Interviewer: The target is a STAS domain-containing protein from Streptomycetaceae. The surface this antibody covers combines a helix with a neighbouring strand, and mixes greasy, aromatic side chains with charged ones. Here are the sequences, numbered sequentially along each chain.
Target: MSMQWDFERHGEAGVLRLSGFLGERSAQRFQGAFDWALARCTGPVVIDMSALAGCSRDGEAAIAHAAGRLPAGRGPLLLCGPTAEVADLLHTCEALHLVRVVPDLATALAAGDGPA
Starting antibody, heavy and light variable domains: VH: QVQLQESGPGLVKPSETLSLTCTVSGGSTVADILFWGWIRQPPGKGLEWIGSILYGVSTYYNPSLKSRVTISVDTSKNQFSLKMNSMTAADTAVYYCARLAVIEISPNTWRYSTYFDYWGQGTLVTVSS VL: QSALTQPPSVSGAPGQRVAISCTGSSANIGDDYDVHWYQQLPRTAPKLLIYGNSNRPSGVPDRFSGSQSGTSASLVITGLQPEDEADYFCQSEEGGFTSVVFGTGTKVTVL

Co-folded model of the target and the binder:
Amino acid sequence: MSMQWDFERHGEAGVLRLSGFLGERSAQRFQGAFDWALARCTGPVVIDMSALAGCSRDGEAAIAHAAGRLPAGRGPLLLCGPTAEVADLLHTCEALHLVRVVPDLATALAAGDGPA
Amino acid sequence: QVQLQESGPGLVKPSETLSLTCTVSGGSTVADILFWGWIRQPPGKGLEWIGSILYGVSTYYNPSLKSRVTISVDTSKNQFSLKMNSMTAADTAVYYCARLAVIEISPNTWRYSTYFDYWGQGTLVTVSS
Amino acid sequence: QSALTQPPSVSGAPGQRVAISCTGSSANIGDDYDVHWYQQLPRTAPKLLIYGNSNRPSGVPDRFSGSQSGTSASLVITGLQPEDEADYFCQSEEGGFTSVVFGTGTKVTVL
């Protein structure tokens, strides 16, 4: 059940690509990945979930926690490409107001490429 | 080329607090290269990670030492520091500062994995009664 | 803190091959964390030797190679030379870069 990540800077925005499974055992690895994203870009942060096989409620909690840590002015945490199952989980999340789910990375980068 | 130099006392009394600084030079600043760490090595023994700082974001500590360790950055002096409370004879060691790197797989793309690519020369700290 | 297990010592004659094992667990190497290696010459600081399981930084001879499989990693030195006599440490992670673990260390003796 390993989660893998890589991070790529796109101008001021950053893209954190996830694969594997995001849950209780990988929540700390995700926190470290998000810390790196915060350090390495100054604009919006996009979580690309298109390669993520699954996410538990502990994984959802980790995403919500990260969204709450995103500084004011960097916008809501952008999530792109979730599976239908992961999207349904996120829809029931109390922190939905802290995130913005979009269909793909191109849409996420266009949304974040606006005013700061 | 990044250069790291530890400084601080070589002798600390039991129960006192160790304070060490690491001066970063060679054209780099602690704020520009964001990830810094401390490692120690008791004489004749192995390496033990103490903690690391991702400047402006987070500090990470070895769980066995967390209650008595603080790592901080002073950007005005281009330094980062280690403070360790309640020193005992078991804390006698060579203390190293180091730079952490995250694997860069192409320009502006990184993957998880951290390693120490530059080390200071080390400073011996002896705790004696 | 956990440690990665290494043999306390290995030895070889000049020109021979030696291998140093680094055994971890499902929490570190077995959870797809990379293994890095450091060489520590006598009375000196450790120096990066291998990173990302198998990559050599500039200046490290190609007689040093690293590999990883399952919960273990290996450092191989071929064409052993007298200057290779040193302590060698592996390093990995648990929980992302929020917990660093070192190996117990291996002394290489050149006979």
How does the antibody sit on that surface?

Designer: Heavy does most of the work. Its H1 and H2 loops bring L34, L54, V57 and Y60 to the target helix around D35, W36, L38 and A39. Its long H3 loop lies along the target strand from Q4 to R9, with W110 reaching across to W36 and R40. Light adds D31, D32 and Y33 from L1, near S2, Q4 and R29, and F97 from L3, against W5 and G32. All of this, structures and outcomes alike, is computed rather than measured, so experiments could show different effects on binding.

Interviewer: Take the first mutant, heavy Y60->L. What does the old residue do?

Designer: Y60, in H2, hydrogen-bonds to the target's D35. The mutant is a much poorer predicted binder, so the starting design stays the reference. The model settles on no reliable placement for L60, so its new contacts can't be read. A likely reason is that leucine, being nonpolar, can't hydrogen-bond to the acidic D35 through its side chain.

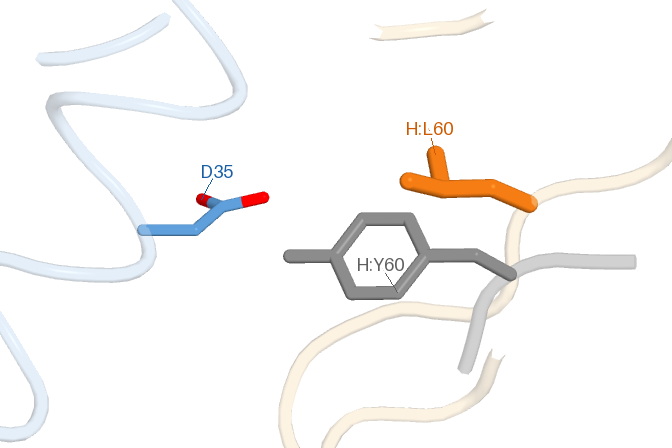
Close-up of heavy Y60->L beside target D35, with the old side chain in gray, the new one in orange and the target in blue. These views use one predicted model apiece and draw its polar contacts as dashes; only those that persist from model to model count as bonds in the text.

Interviewer: The next mutant pairs heavy R111->T with light T98->V.

Designer: R111, in H3, only grazes the target's W5 and D6, and T98, in L3, has no steady target contact. Predicted binding is improved, and this mutant becomes the reference. T111 now hydrogen-bonds to the backbone of W5, while V98 still touches nothing steadily. The small, polar threonine may suit this spot better than a long charged chain, but the two changes come together, so neither can take the credit.

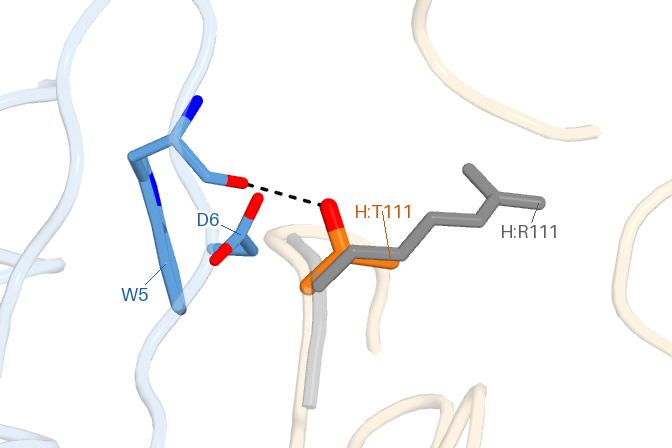
Close-up of heavy R111->T near target W5 and D6.

Interviewer: Now heavy W110->Y together with light Y33->D.

Designer: W110 sits in H3, packed against the target's F7, R9, W36 and R40, with a backbone-to-backbone hydrogen bond to F7. Y33, in L1, hydrogen-bonds to R29 and packs against it. The modelled interaction gets weaker, and the reference stands. Y110 makes only glancing contact with W5 and F7, and nearby N108 loses its contacts with R9. D33 does form a salt bridge with R29. The smaller ring probably fills less of the space tryptophan held, though the share due to Y33->D is unknown.

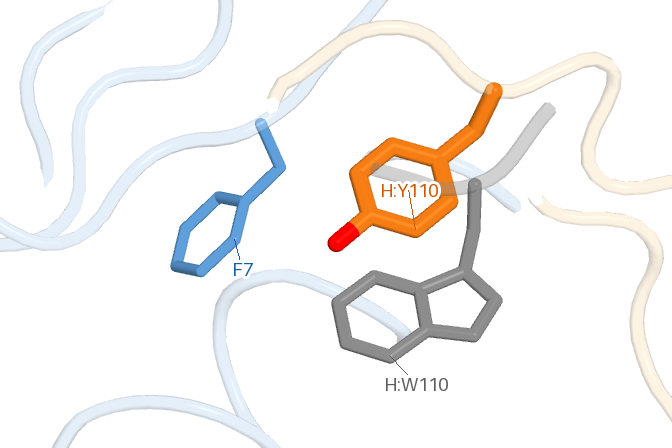
Close-up of heavy W110->Y near target F7, with the old binder laid onto the new pose.

Interviewer: What about light F97->S?

Designer: F97, in L3, packs on the target's W5, G32 and W36. The predicted effect is strongly negative, so the change is dropped. S97 merely brushes R29. Light E93 gains a salt bridge with R29, but several heavy-chain contacts with the helix disappear. Serine is small and polar, so it likely can't replace the greasy contact phenylalanine makes with two tryptophans.

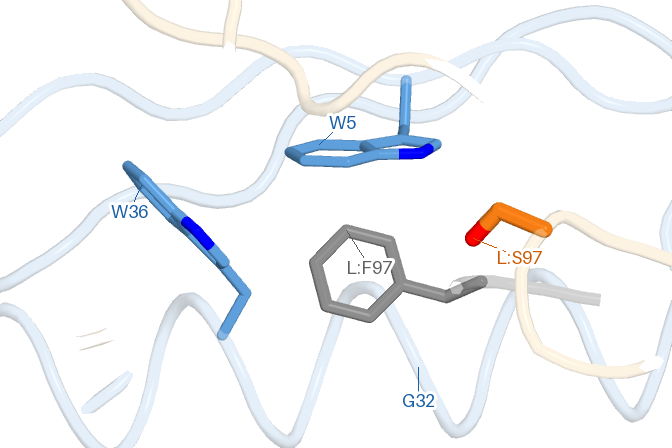
Close-up of light F97->S near target W5, G32 and W36.

Interviewer: Heavy Y112->S comes next.

Designer: Y112 is in H3 and packs on the target's Q4 and W5. This mutant is a better predicted binder and takes over as the reference. S112 keeps a contact with W5 and adds a hydrogen bond to it, and the backbone of light D32 now hydrogen-bonds to Q4. A small side chain appears to be enough here, and the bulk of tyrosine may be more than the site needs.

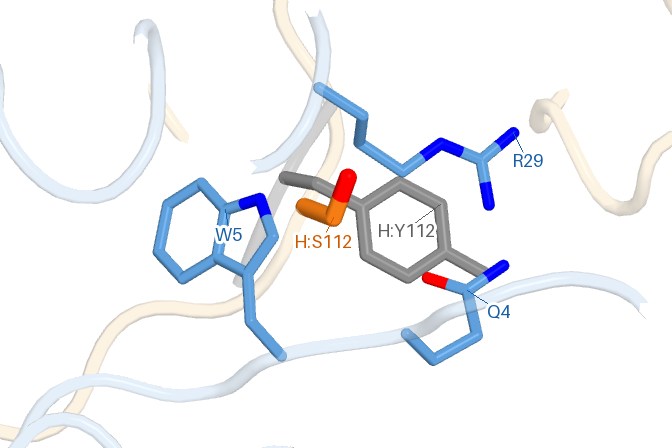
Close-up of heavy Y112->S near target Q4, W5 and R29.

Interviewer: Back to heavy 110, this time W110->V.

Designer: In the reference, W110 still packs on F7, R9, W36 and R40 of the target and keeps its backbone pairing with F7. With valine there, predicted binding is greatly reduced, and the reference is unchanged. V110 retains the backbone pairing but packs only on W36, and N108 loses its side contacts with R9. Valine is greasy but small and not aromatic, so it probably leaves much of the surface uncovered.

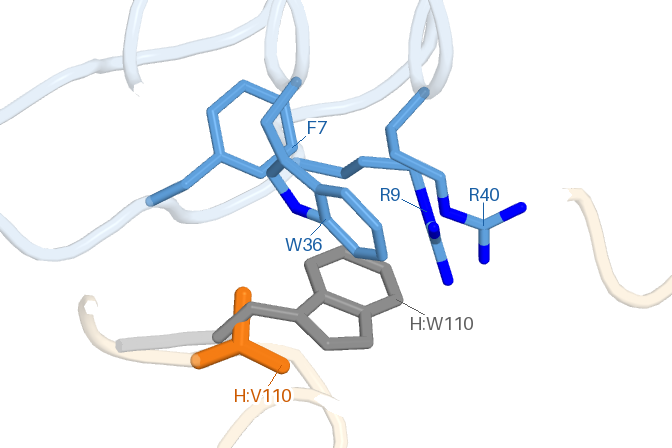
Close-up of heavy W110->V near target F7, R9, W36 and R40.

Interviewer: Then a double mutant, heavy L54->F with light D31->S.

Designer: L54, in H2, packs on the target's D35, W36 and A39. D31, in L1, hydrogen-bonds to S2 and R29 and forms a salt bridge with R29. The pair makes a much poorer predicted binder and isn't kept. F54 touches the same three residues as before, whereas S31 holds only S2, through its backbone. Losing the negative charge opposite R29 is a plausible cost, but the pairing prevents a firm assignment.

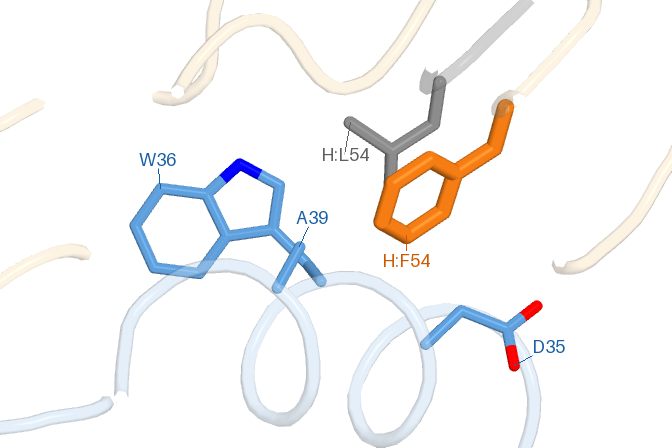
Close-up of heavy L54->F near target D35, W36 and A39.

Interviewer: Heavy Y60 again, now Y60->R.

Designer: Y60 still has its hydrogen bond to the target's D35. The modelled interaction gets much weaker, and the reference holds. Yet R60 forms a salt bridge with D35, as opposite charges should. Elsewhere L54 loses W36, V57 loses L38 and T109 loses E8. The new contact alone doesn't explain the result; it suggests only that a charge match at D35 can't stand in for tyrosine.

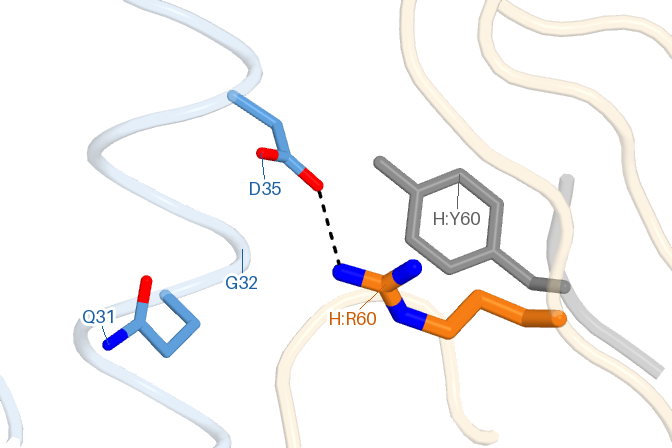
Close-up of heavy Y60->R near target Q31, G32 and D35.

Interviewer: Next, heavy V102->W with light Y33->D.

Designer: V102, in H3, packs on the target's W36, and Y33 both packs on and hydrogen-bonds to R29. Predicted binding drops sharply, so neither change is carried forward. W102 still packs on W36, and D33 makes a salt bridge with R29. However, T111 and S112 lose their hydrogen bonds to W5. The larger tryptophan may be disturbing its neighbours, but these two changes aren't separated either.

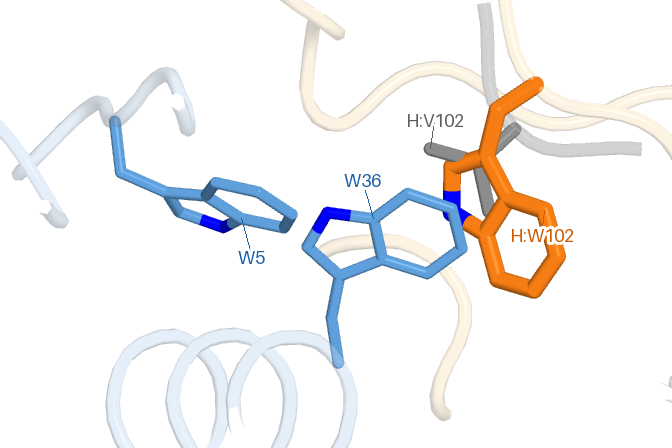
Close-up of heavy V102->W near target W5 and W36.

Interviewer: And heavy N108->Y with light G96->W?

Designer: N108, in H3, pairs backbone to backbone with the target's R9, and also hydrogen-bonds to it and packs on it. G96, in L3, lightly touches Q28 and R29. The predicted effect is strongly negative, and the reference remains. Y108 keeps the backbone pairing and the packing but loses the extra hydrogen bond, while W96 packs on Q28. Two bulky side chains arrive at once, so the contacts don't show which one does the harm.

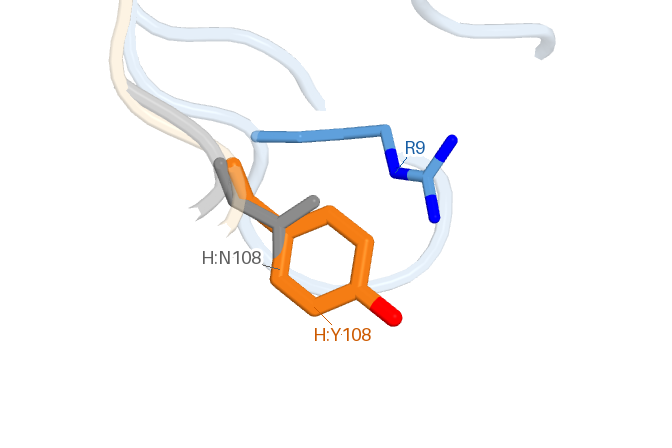
Close-up of heavy N108->Y near target R9.

Interviewer: One more at heavy 110: W110->F.

Designer: W110 has the same broad contacts as before, with F7, R9, W36 and R40 of the target. The phenylalanine mutant is a far poorer predicted binder, and tryptophan stays. F110 keeps the backbone pairing with F7 and still packs on W36 and R40, but its packing on F7 and R9 is gone. Being aromatic seems insufficient; the larger size of tryptophan probably matters too.

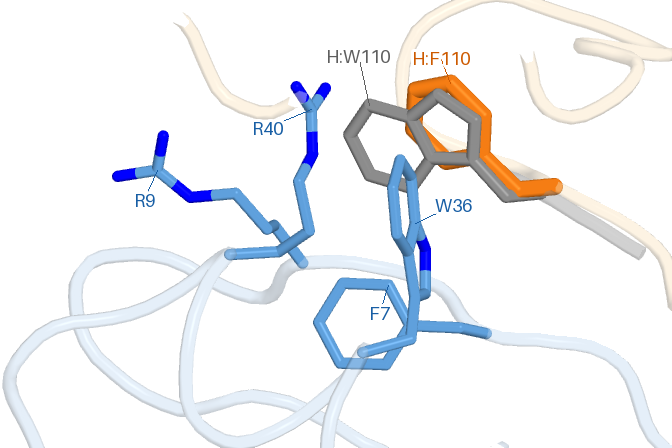
Close-up of heavy W110->F near target F7, R9, W36 and R40.

Interviewer: Heavy S112->A with light D32->E?

Designer: S112 packs on the target's W5 and hydrogen-bonds to it. D32, in L1, packs on S2 and Q4 and has a backbone hydrogen bond to Q4. Predicted binding is essentially unchanged, so the reference stays put. A112 still packs on W5 without the hydrogen bond, and E32 gains a second hydrogen bond to Q4. Both changes are modest in size, and E32 keeps the negative charge, which fits a neutral result, though small opposing effects could also cancel.

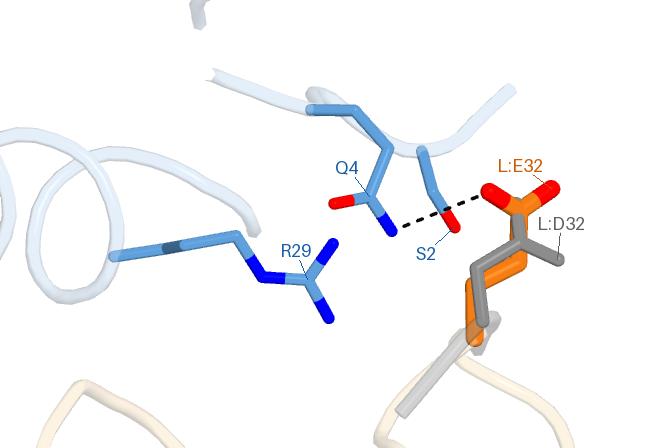
Close-up of light D32->E near target S2, Q4 and R29.

Interviewer: Heavy S113->G is next.

Designer: S113, in H3, has no steady contact with the target. The mutant is a better predicted binder and becomes the new reference. G113 touches nothing either, and a few neighbouring contacts vanish, including the S112 hydrogen bond to W5. The contacts don't explain the gain. Glycine makes a backbone more flexible, which might help the loop settle, but that is a guess.

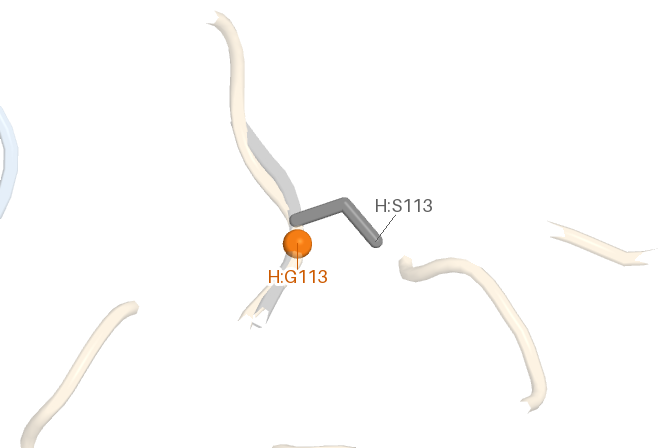
Close-up of heavy S113->G, with no target residue close enough to be drawn.

Interviewer: Now heavy S112->F with heavy G113->S.

Designer: S112 packs on the target's W5, and G113 has no steady contact. The modelled interaction gets much weaker, and the reference keeps its place. F112 also packs on W5, but L34 loses A39 and L54 loses D35 and W36. A large ring at 112 may crowd the loop, though restoring S113 could account for part of the loss.

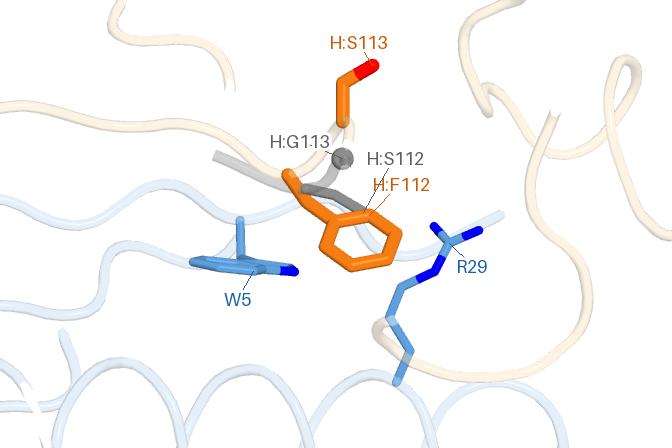
Close-up of heavy S112->F and heavy G113->S near target W5 and R29.

Interviewer: Where does that leave the design?

Designer: The best is the S113->G mutant, which also carries heavy R111->T and Y112->S and light T98->V. It is a much better predicted binder than the start.
Final antibody: VH: QVQLQESGPGLVKPSETLSLTCTVSGGSTVADILFWGWIRQPPGKGLEWIGSILYGVSTYYNPSLKSRVTISVDTSKNQFSLKMNSMTAADTAVYYCARLAVIEISPNTWTSGTYFDYWGQGTLVTVSS VL: QSALTQPPSVSGAPGQRVAISCTGSSANIGDDYDVHWYQQLPRTAPKLLIYGNSNRPSGVPDRFSGSQSGTSASLVITGLQPEDEADYFCQSEEGGFVSVVFGTGTKVTVL

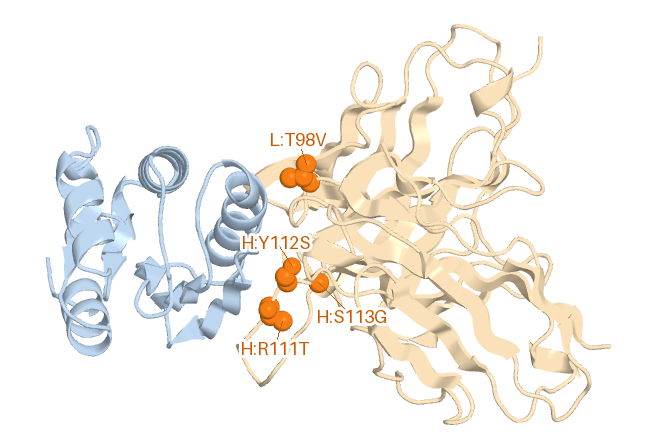
The whole final complex, target in pale blue and binder in pale orange, with the side chains that differ from the start as orange spheres.

Interviewer: What does this target want from a binder?

Designer: The predictions favor a large aromatic anchor at heavy 110: tryptophan outdoes valine and phenylalanine there, and tyrosine too, though that one was tested alongside another change. They favor tyrosine at heavy 60, where neither a greasy leucine nor a charged arginine substitutes, and a greasy ring at light 97, facing W5, G32 and W36.

Along heavy 111 to 113, small residues do well. Serine beats tyrosine at 112, alanine looks equivalent in a paired test, and phenylalanine fares badly in another. Glycine is preferred at 113, for reasons the contacts leave open. Threonine at 111 is promising but was only seen with V98.

Other lessons are softer. Keeping heavy L54, V102 and N108, and light D31 and Y33, is the cautious choice, since every mutant that alters them does worse, but always with a second change present. What to avoid is trimming the W110 or F97 anchors, adding bulk at 112, or trusting a new salt bridge by itself: those to D35 and R29 appear in several mutants that are predicted to bind less well.